# Designing an antibody Fv against Rhodococcus jostii acylphosphatase

The binder covers a patch of β-strands and adjoining loops on acylphosphatase from Rhodococcus jostii, where aromatic side chains lie among charged residues and exposed backbone.

Target sequence: MERMTAWVHGFVQGVGFRWWTRARALELGLVGYAANQKDGRVLVIAEGPRDKLETLLTLLRSGDTPGAVDLVVEQWDSARGDLTGFVER

Starting Fv: VH: QVQLVQSGAEVKKPGASVKVSCKASGYTFTKGTMHWVRQAPGQGLEWMGRISPKIGKAKYAPRLQDRVTMTRDTSTSTVYMELSSLRSEDTAVYYCARLEDDEEEYWGQGTTVTVSS VL: DVVMTQSPLSLPVTLGQPASISCKSSQSLLEDDDPSLINWFQQRPGQSPRRLIYENSKLDSGVPDRFSGSGSGTDFTLKISRVEAEDVGVYYCMQVFGNLYTFGQGTRLEIK

Co-folded model of the target and the binder:
Amino acid sequence: MERMTAWVHGFVQGVGFRWWTRARALELGLVGYAANQKDGRVLVIAEGPRDKLETLLTLLRSGDTPGAVDLVVEQWDSARGDLTGFVER
Amino acid sequence: QVQLVQSGAEVKKPGASVKVSCKASGYTFTKGTMHWVRQAPGQGLEWMGRISPKIGKAKYAPRLQDRVTMTRDTSTSTVYMELSSLRSEDTAVYYCARLEDDEEEYWGQGTTVTVSS
Amino acid sequence: DVVMTQSPLSLPVTLGQPASISCKSSQSLLEDDDPSLINWFQQRPGQSPRRLIYENSKLDSGVPDRFSGSGSGTDFTLKISRVEAEDVGVYYCMQVFGNLYTFGQGTRLEIK
Repeated sequence: MERMTAWVHGFVQGVGFRWWTRARALELGLVGYAANQKDGRVLVIAEGPRDKLETLLTLLRSGDTPGAVDLVVEQWDSARGDLTGFVER
Repeated sequence: QVQLVQSGAEVKKPGASVKVSCKASGYTFTKGTMHWVRQAPGQGLEWMGRISPKIGKAKYAPRLQDRVTMTRDTSTSTVYMELSSLRSEDTAVYYCARLEDDEEEYWGQGTTVTVSS
Repeated sequence: DVVMTQSPLSLPVTLGQPASISCKSSQSLLEDDDPSLINWFQQRPGQSPRRLIYENSKLDSGVPDRFSGSGSGTDFTLKISRVEAEDVGVYYCMQVFGNLYTFGQGTRLEIK
């Protein structure tokens, strides 16, 4: 069980991106959240099996998201285990 | 091979507008963003803004946001930068650029815009 | 509202010697886990700019490894381990913060 911290740059607020990300994360069995940042980015925090997290990362970079993703910068850690469900924040 | 081909040089009077085009080829036009950067004679680089060809939305440098508009035409794989209310300090070379991380960068050849009376 | 300040503005260097160019942001680019995103560009005389470094320290394709980038917070550095004649030009840092991009004013590198 690992934790992915992904900073998503682009035109990603107000376009259904957090809702879409939650839907994909739930399909993958991941827990965490997607949160708008004041500077226009979206922060995605997800925990689960590494292969499922890598699938989510690929989807975020796929060009098939709502809006337009420019860049995703990710960091990997051990899961903290303090998250339940996947929510929009 | 990726190419960014810009429209030709322009001479304008103060108060006019200019619209510079940048035609892209050799990659998926709707992937990533297109930046516009200008450089006045003897001066440094100034970022003007960027546009997503996928959705047609742009973000502009705050200093220019009242005068700059960026658009695109997906059928011709072309982005446009229009600068209005031209002043002599807008005399510059205007570049389009594709600057995706983890991918090779590309710059247009530059378009000289001269604003003079 | 980020201002990127470069120093020095003019940098004469002897061939084969190291060079170091500083870039300082007017505000921190970091919060918890927030990555710093500084790019470095070179513009040779009469040419379009060329990106050397992205994401603070990653070399762009085809860039010689004598170039390196480092730094965090508000202070960033581009280093050239051994200056060659082809390195003459102006060097710009560029900050990526959120959806905005800001160039520094440039550092002119010359061979003395």

HC and LC mark the binder's heavy and light chains, and unprefixed residues belong to the target. Numbering is sequential along each chain. All structures and binding changes are computed predictions, unconfirmed by measurement.

Initially, CDR-H2 gathers around Phe11, with HC Arg50 pairing with Asp70, while CDR-L1 meets Trp7 and Arg41. Each variant is made from, and compared with, the best design so far, called the template.

## 1. HC D102R

Binding is evaluated for HC D102R, which is predicted to hurt it severely. HC Asp102, in CDR-H3, has no steady target contact, and the variant cannot be placed reliably, so contacts do not explain the loss.

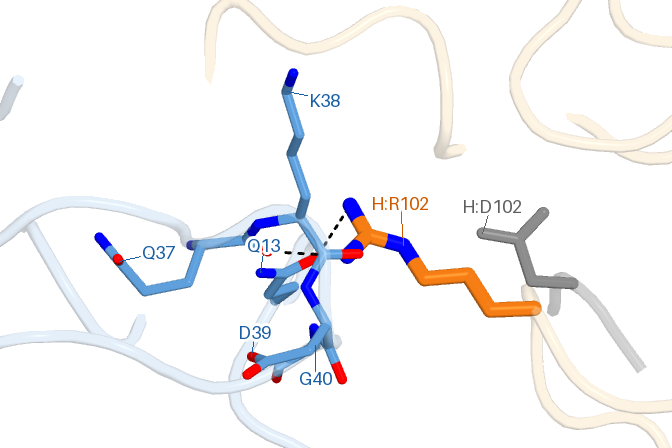
HC D102R near Gln37, Lys38 and Asp39, with the old binder overlaid on the new pose (old side chain gray, new orange, target residues blue). Each close-up shows one of several predicted models, with close polar atoms joined by dashes; the text counts only contacts that most of the models share.

## 2. LC P35V

With LC P35V, predicted affinity stays about where it was. In CDR-L1, proline rests against Trp7 and Val73, whereas valine meets Trp7 and Arg41. Nearby LC leucines gain contacts, perhaps offsetting the lost salt bridge between LC Asp34 and Arg41. Proline stays.

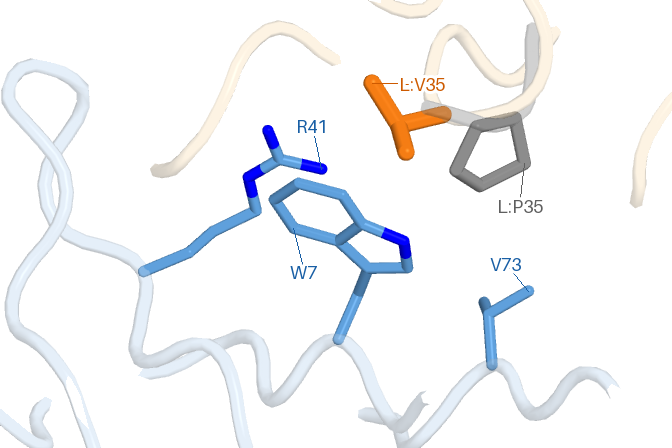
LC P35V with Trp7, Arg41 and Val73.

## 3. HC T33N and LC N99G

Carrying HC T33N and LC N99G, the binder is expected to attach far less firmly. In the template, HC Thr33 grazes Asp70 and LC Asn99 hydrogen-bonds to the Gly10 backbone. Glycine may forfeit that bond, but the new pose is uncertain and neither substitution can be blamed alone.

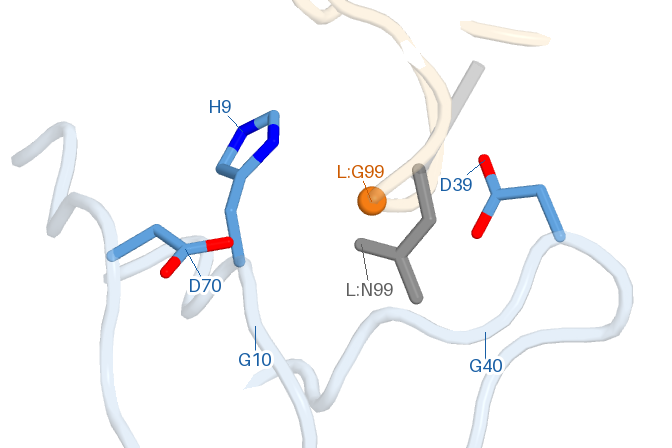
LC N99G with His9, Gly10 and Asp39.

## 4. HC K59I

Versus the template, HC K59I is predicted to be much the weaker binder. The CDR-H2 lysine lies against Phe11. A branched isoleucine may fit there less well than a flexible chain, although no dependable pose supports this inference.

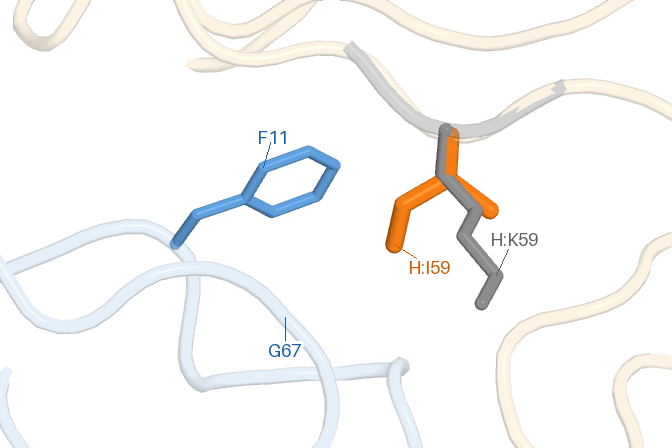
HC K59I with Phe11 and Gly67, the old binder overlaid on the new pose.

## 5. LC D34E and LC N99Q

The variant with LC D34E and LC N99Q should, by prediction, bind more avidly than the template. LC Glu34 preserves the aspartate's Trp7 packing and Arg41 salt bridge. In CDR-L3, LC Gln99 keeps the bond to Gly10 and adds packing against His9 and Arg41.

Each side chain gains a methylene while keeping its functional group, so extra reach may explain their joint benefit. Both enter the template.

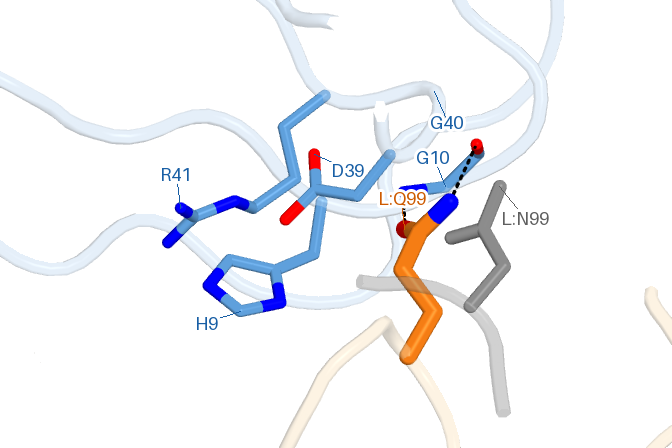
LC N99Q with His9, Gly10, Asp39 and Arg41.

## 6. LC D33G

Evaluation of LC D33G predicts that it helps binding. The backbone of LC Asp33 hydrogen-bonds to Gln75 in the template, whereas glycine only brushes Trp7. Its neighbors gain, however: LC Asp32 forms a salt bridge with Arg41, and LC Glu34 a hydrogen bond with His9.

Glycine's flexibility plausibly lets CDR-L1 settle better, even though LC Pro35 leaves Val73. The substitution is carried forward.

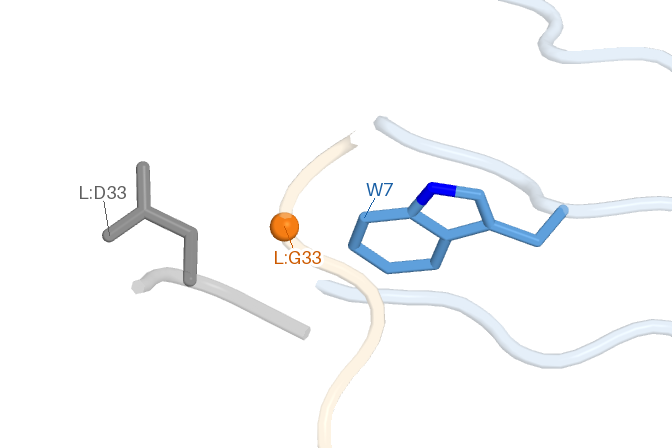
LC D33G beside Trp7, the old binder overlaid on the new pose.

## 7. HC D102R

With HC D102R on this template, computed affinity is essentially unchanged. The aspartate has no stable partner, while arginine pairs with Glu74 but approaches the positive Arg61. Attraction and repulsion may cancel, and aspartate remains. The contrast with variant 1 shows that a substitution's effect can depend on its background.

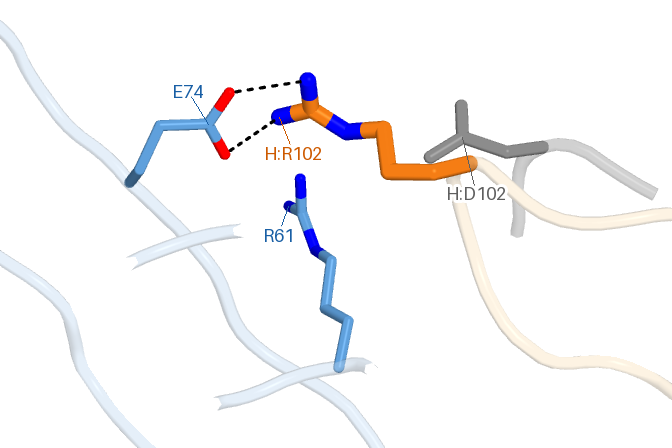
HC D102R with Arg61 and Glu74.

## 8. HC E105A

Carrying HC E105A, the binder is expected to attach about as firmly as before. Neither glutamate nor alanine at this CDR-H3 position consistently reaches the target, which fits the neutral result. The template is unchanged.

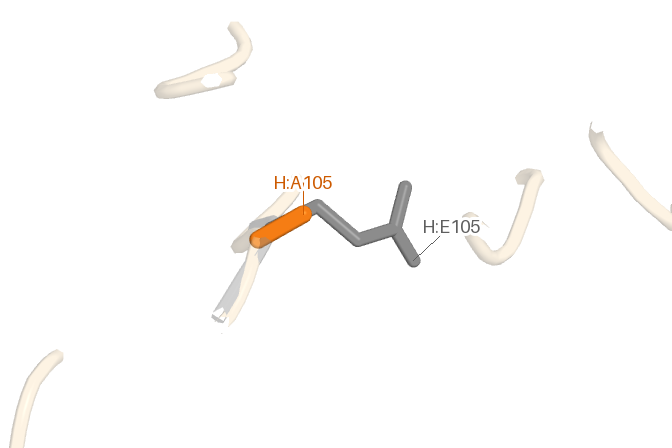
HC E105A, with no target residue close enough to draw.

## 9. HC T33N

Against the template, HC T33N is modelled as the weaker binder. In CDR-H1, threonine's packing against Asp70 gives way to a hydrogen bond from asparagine. Meanwhile, LC Gln99 loses His9, Arg41 and the bond it makes in the template to the Asp39 backbone. These losses may outweigh the local gain, and threonine stays.

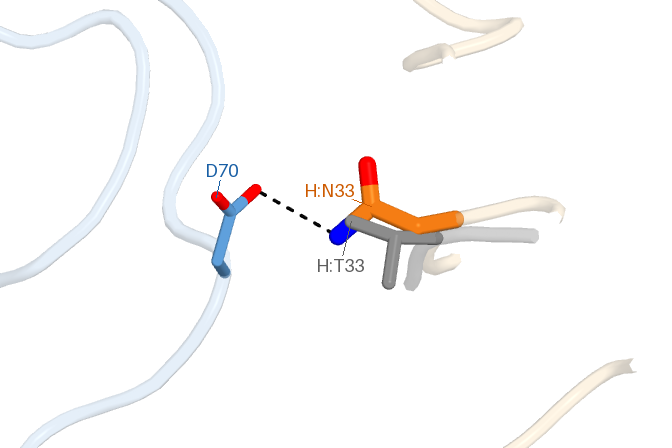
HC T33N beside Asp70.

## 10. HC I55L

The HC I55L variant probably binds less avidly than the template, according to the prediction. Leucine retains isoleucine's contacts with Phe11 and Ala68 and adds Gly67. Any cost may lie at Asp39, which loses its bond to LC Gln99 and has the like-charged LC Asp32 nearby. Isoleucine is kept.

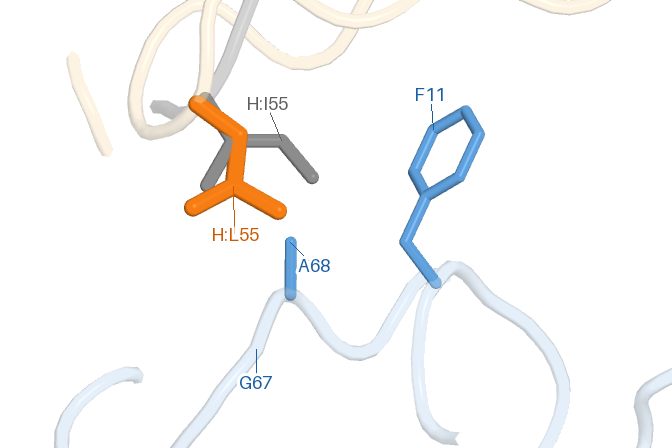
HC I55L with Phe11, Gly67 and Ala68.

## 11. HC I55L and LC Q99N

Binding is evaluated for HC I55L with LC Q99N, a pair predicted to hurt it greatly. Leucine again adds Gly67, while HC Lys54 loses its bond to Gly63. The shorter LC Asn99 holds Gly10 but gives up His9, Asp39 and Arg41. The larger loss than with HC I55L alone suggests that glutamine's reach matters.

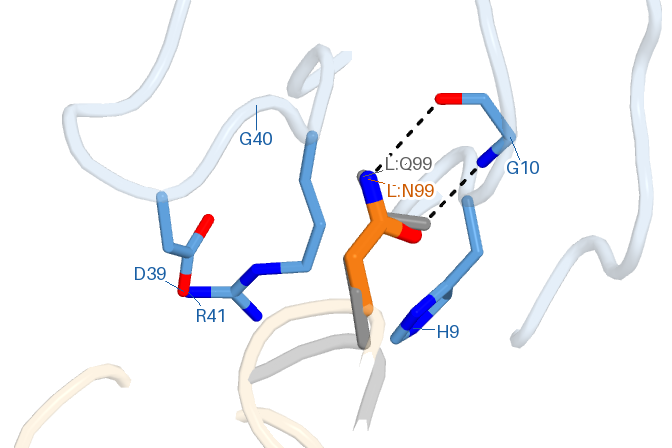
LC Q99N with His9, Gly10, Asp39 and Arg41.

## 12. HC K54A and LC E34L

With HC K54A and LC E34L, predicted affinity falls sharply. In the template, HC Lys54 hydrogen-bonds to the backbone of Gly63, Thr65 and Gly67, while LC Glu34 engages His9 and Arg41. Nonpolar side chains cannot supply these bonds. Either loss could be responsible, and no reliable pose emerges.

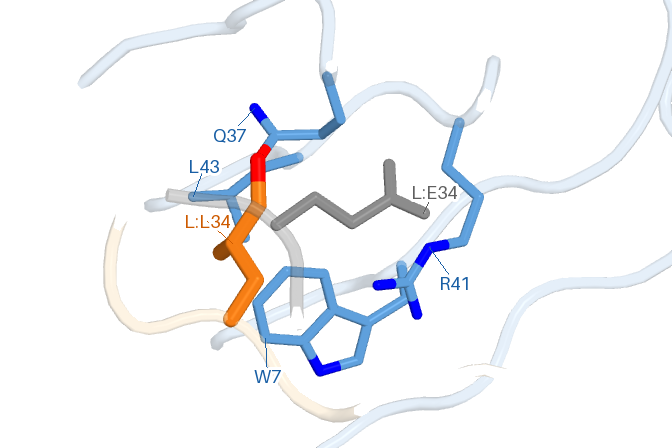
LC E34L with Trp7, Gln37, Arg41 and Leu43, the old binder overlaid on the new pose.

## 13. HC K54N and HC K59W

Carrying HC K54N and HC K59W, the binder is expected to attach much less firmly. Asparagine may be too short to replace lysine along the target loop, and tryptophan too bulky for the other lysine's place against Phe11. The placement is uncertain, and the two effects cannot be separated.

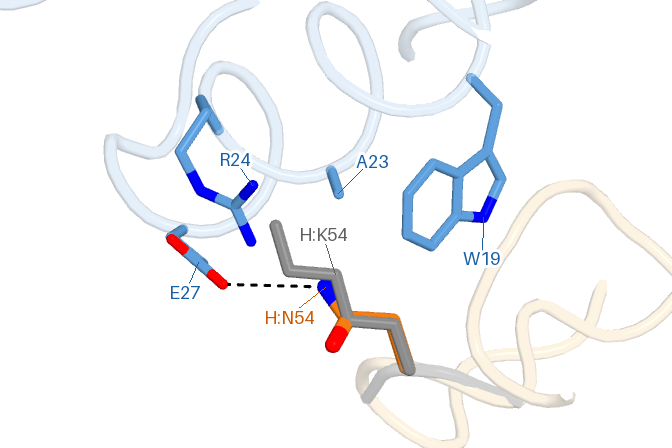
HC K54N with Trp19, Ala23, Arg24 and Glu27, the old binder overlaid on the new pose.

## 14. HC E100K

Versus the template, HC E100K is predicted to be the stronger binder. The CDR-H3 glutamate only skims Asp70, and lysine scarcely meets Asp70 and Arg61. Elsewhere, HC Lys31 gains a salt bridge with Asp64, and LC Pro35 returns to Val73.

The benefit may come from these shifts or from reversing a negative charge near Asp70. Lysine joins the template.

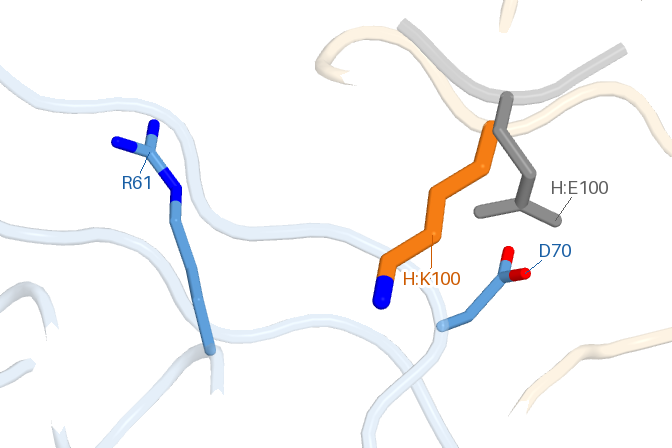
HC E100K with Arg61 and Asp70.

## 15. HC D102R

The HC D102R variant should, by computation, bind much as the new template does. HC Asp102 now forms a salt bridge with Arg61. Arginine exchanges it for one with Glu74 while still lying against the like-charged Arg61. The trade appears roughly even, and aspartate is retained.

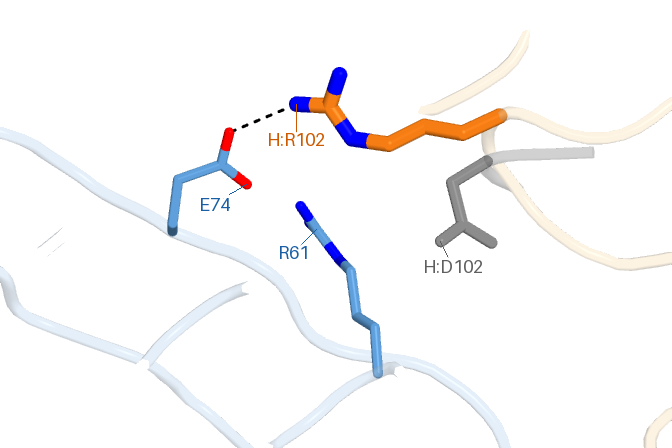
HC D102R alongside Arg61 and Glu74.

## What the target wants

The best design is variant 14, which carries HC E100K and LC D33G, D34E and N99Q. It is predicted to bind far better than the starting Fv, with moderate confidence in the modelled interface.

Final Fv: VH: QVQLVQSGAEVKKPGASVKVSCKASGYTFTKGTMHWVRQAPGQGLEWMGRISPKIGKAKYAPRLQDRVTMTRDTSTSTVYMELSSLRSEDTAVYYCARLKDDEEEYWGQGTTVTVSS VL: DVVMTQSPLSLPVTLGQPASISCKSSQSLLEDGEPSLINWFQQRPGQSPRRLIYENSKLDSGVPDRFSGSGSGTDFTLKISRVEAEDVGVYYCMQVFGQLYTFGQGTRLEIK

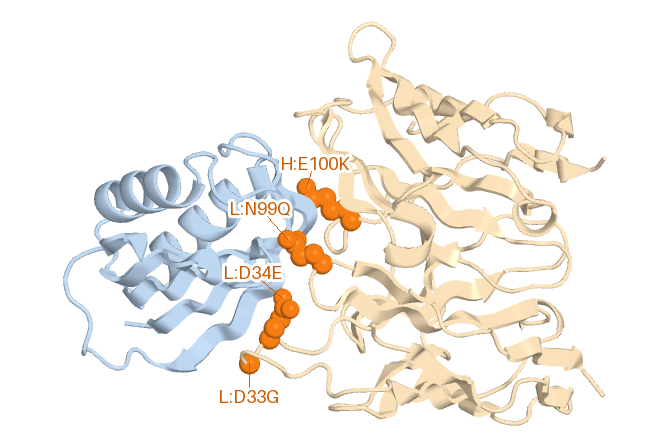
The final complex, with the target pale blue, the binder pale orange and the substituted side chains as orange spheres.

In the heavy chain, the predictions favor packing around Phe11 by HC Ser52, HC Ile55 and HC Lys57, with a long hydrogen-bond donor, HC Lys54, reaching the neighboring loop backbone. Complementary charges flank this patch: HC Arg50 meets Asp70, HC Lys31 meets Asp64, and HC Asp102 meets Arg61. Lysine is preferred to glutamate at HC position 100.

In the light chain, they favor a flexible LC Gly33 between two acids that engage Arg41, packing from LC Glu34 and LC Pro35 against Trp7 and Val73, and a long amide, LC Gln99, spanning the Gly10 and Asp39 backbones.

They discourage shortening LC Gln99, asparagine at HC position 33, isoleucine at HC position 59 and probably leucine at HC position 55. Replacing HC Lys54 or making LC Glu34 nonpolar also looks unfavorable, although that evidence comes only from paired substitutions.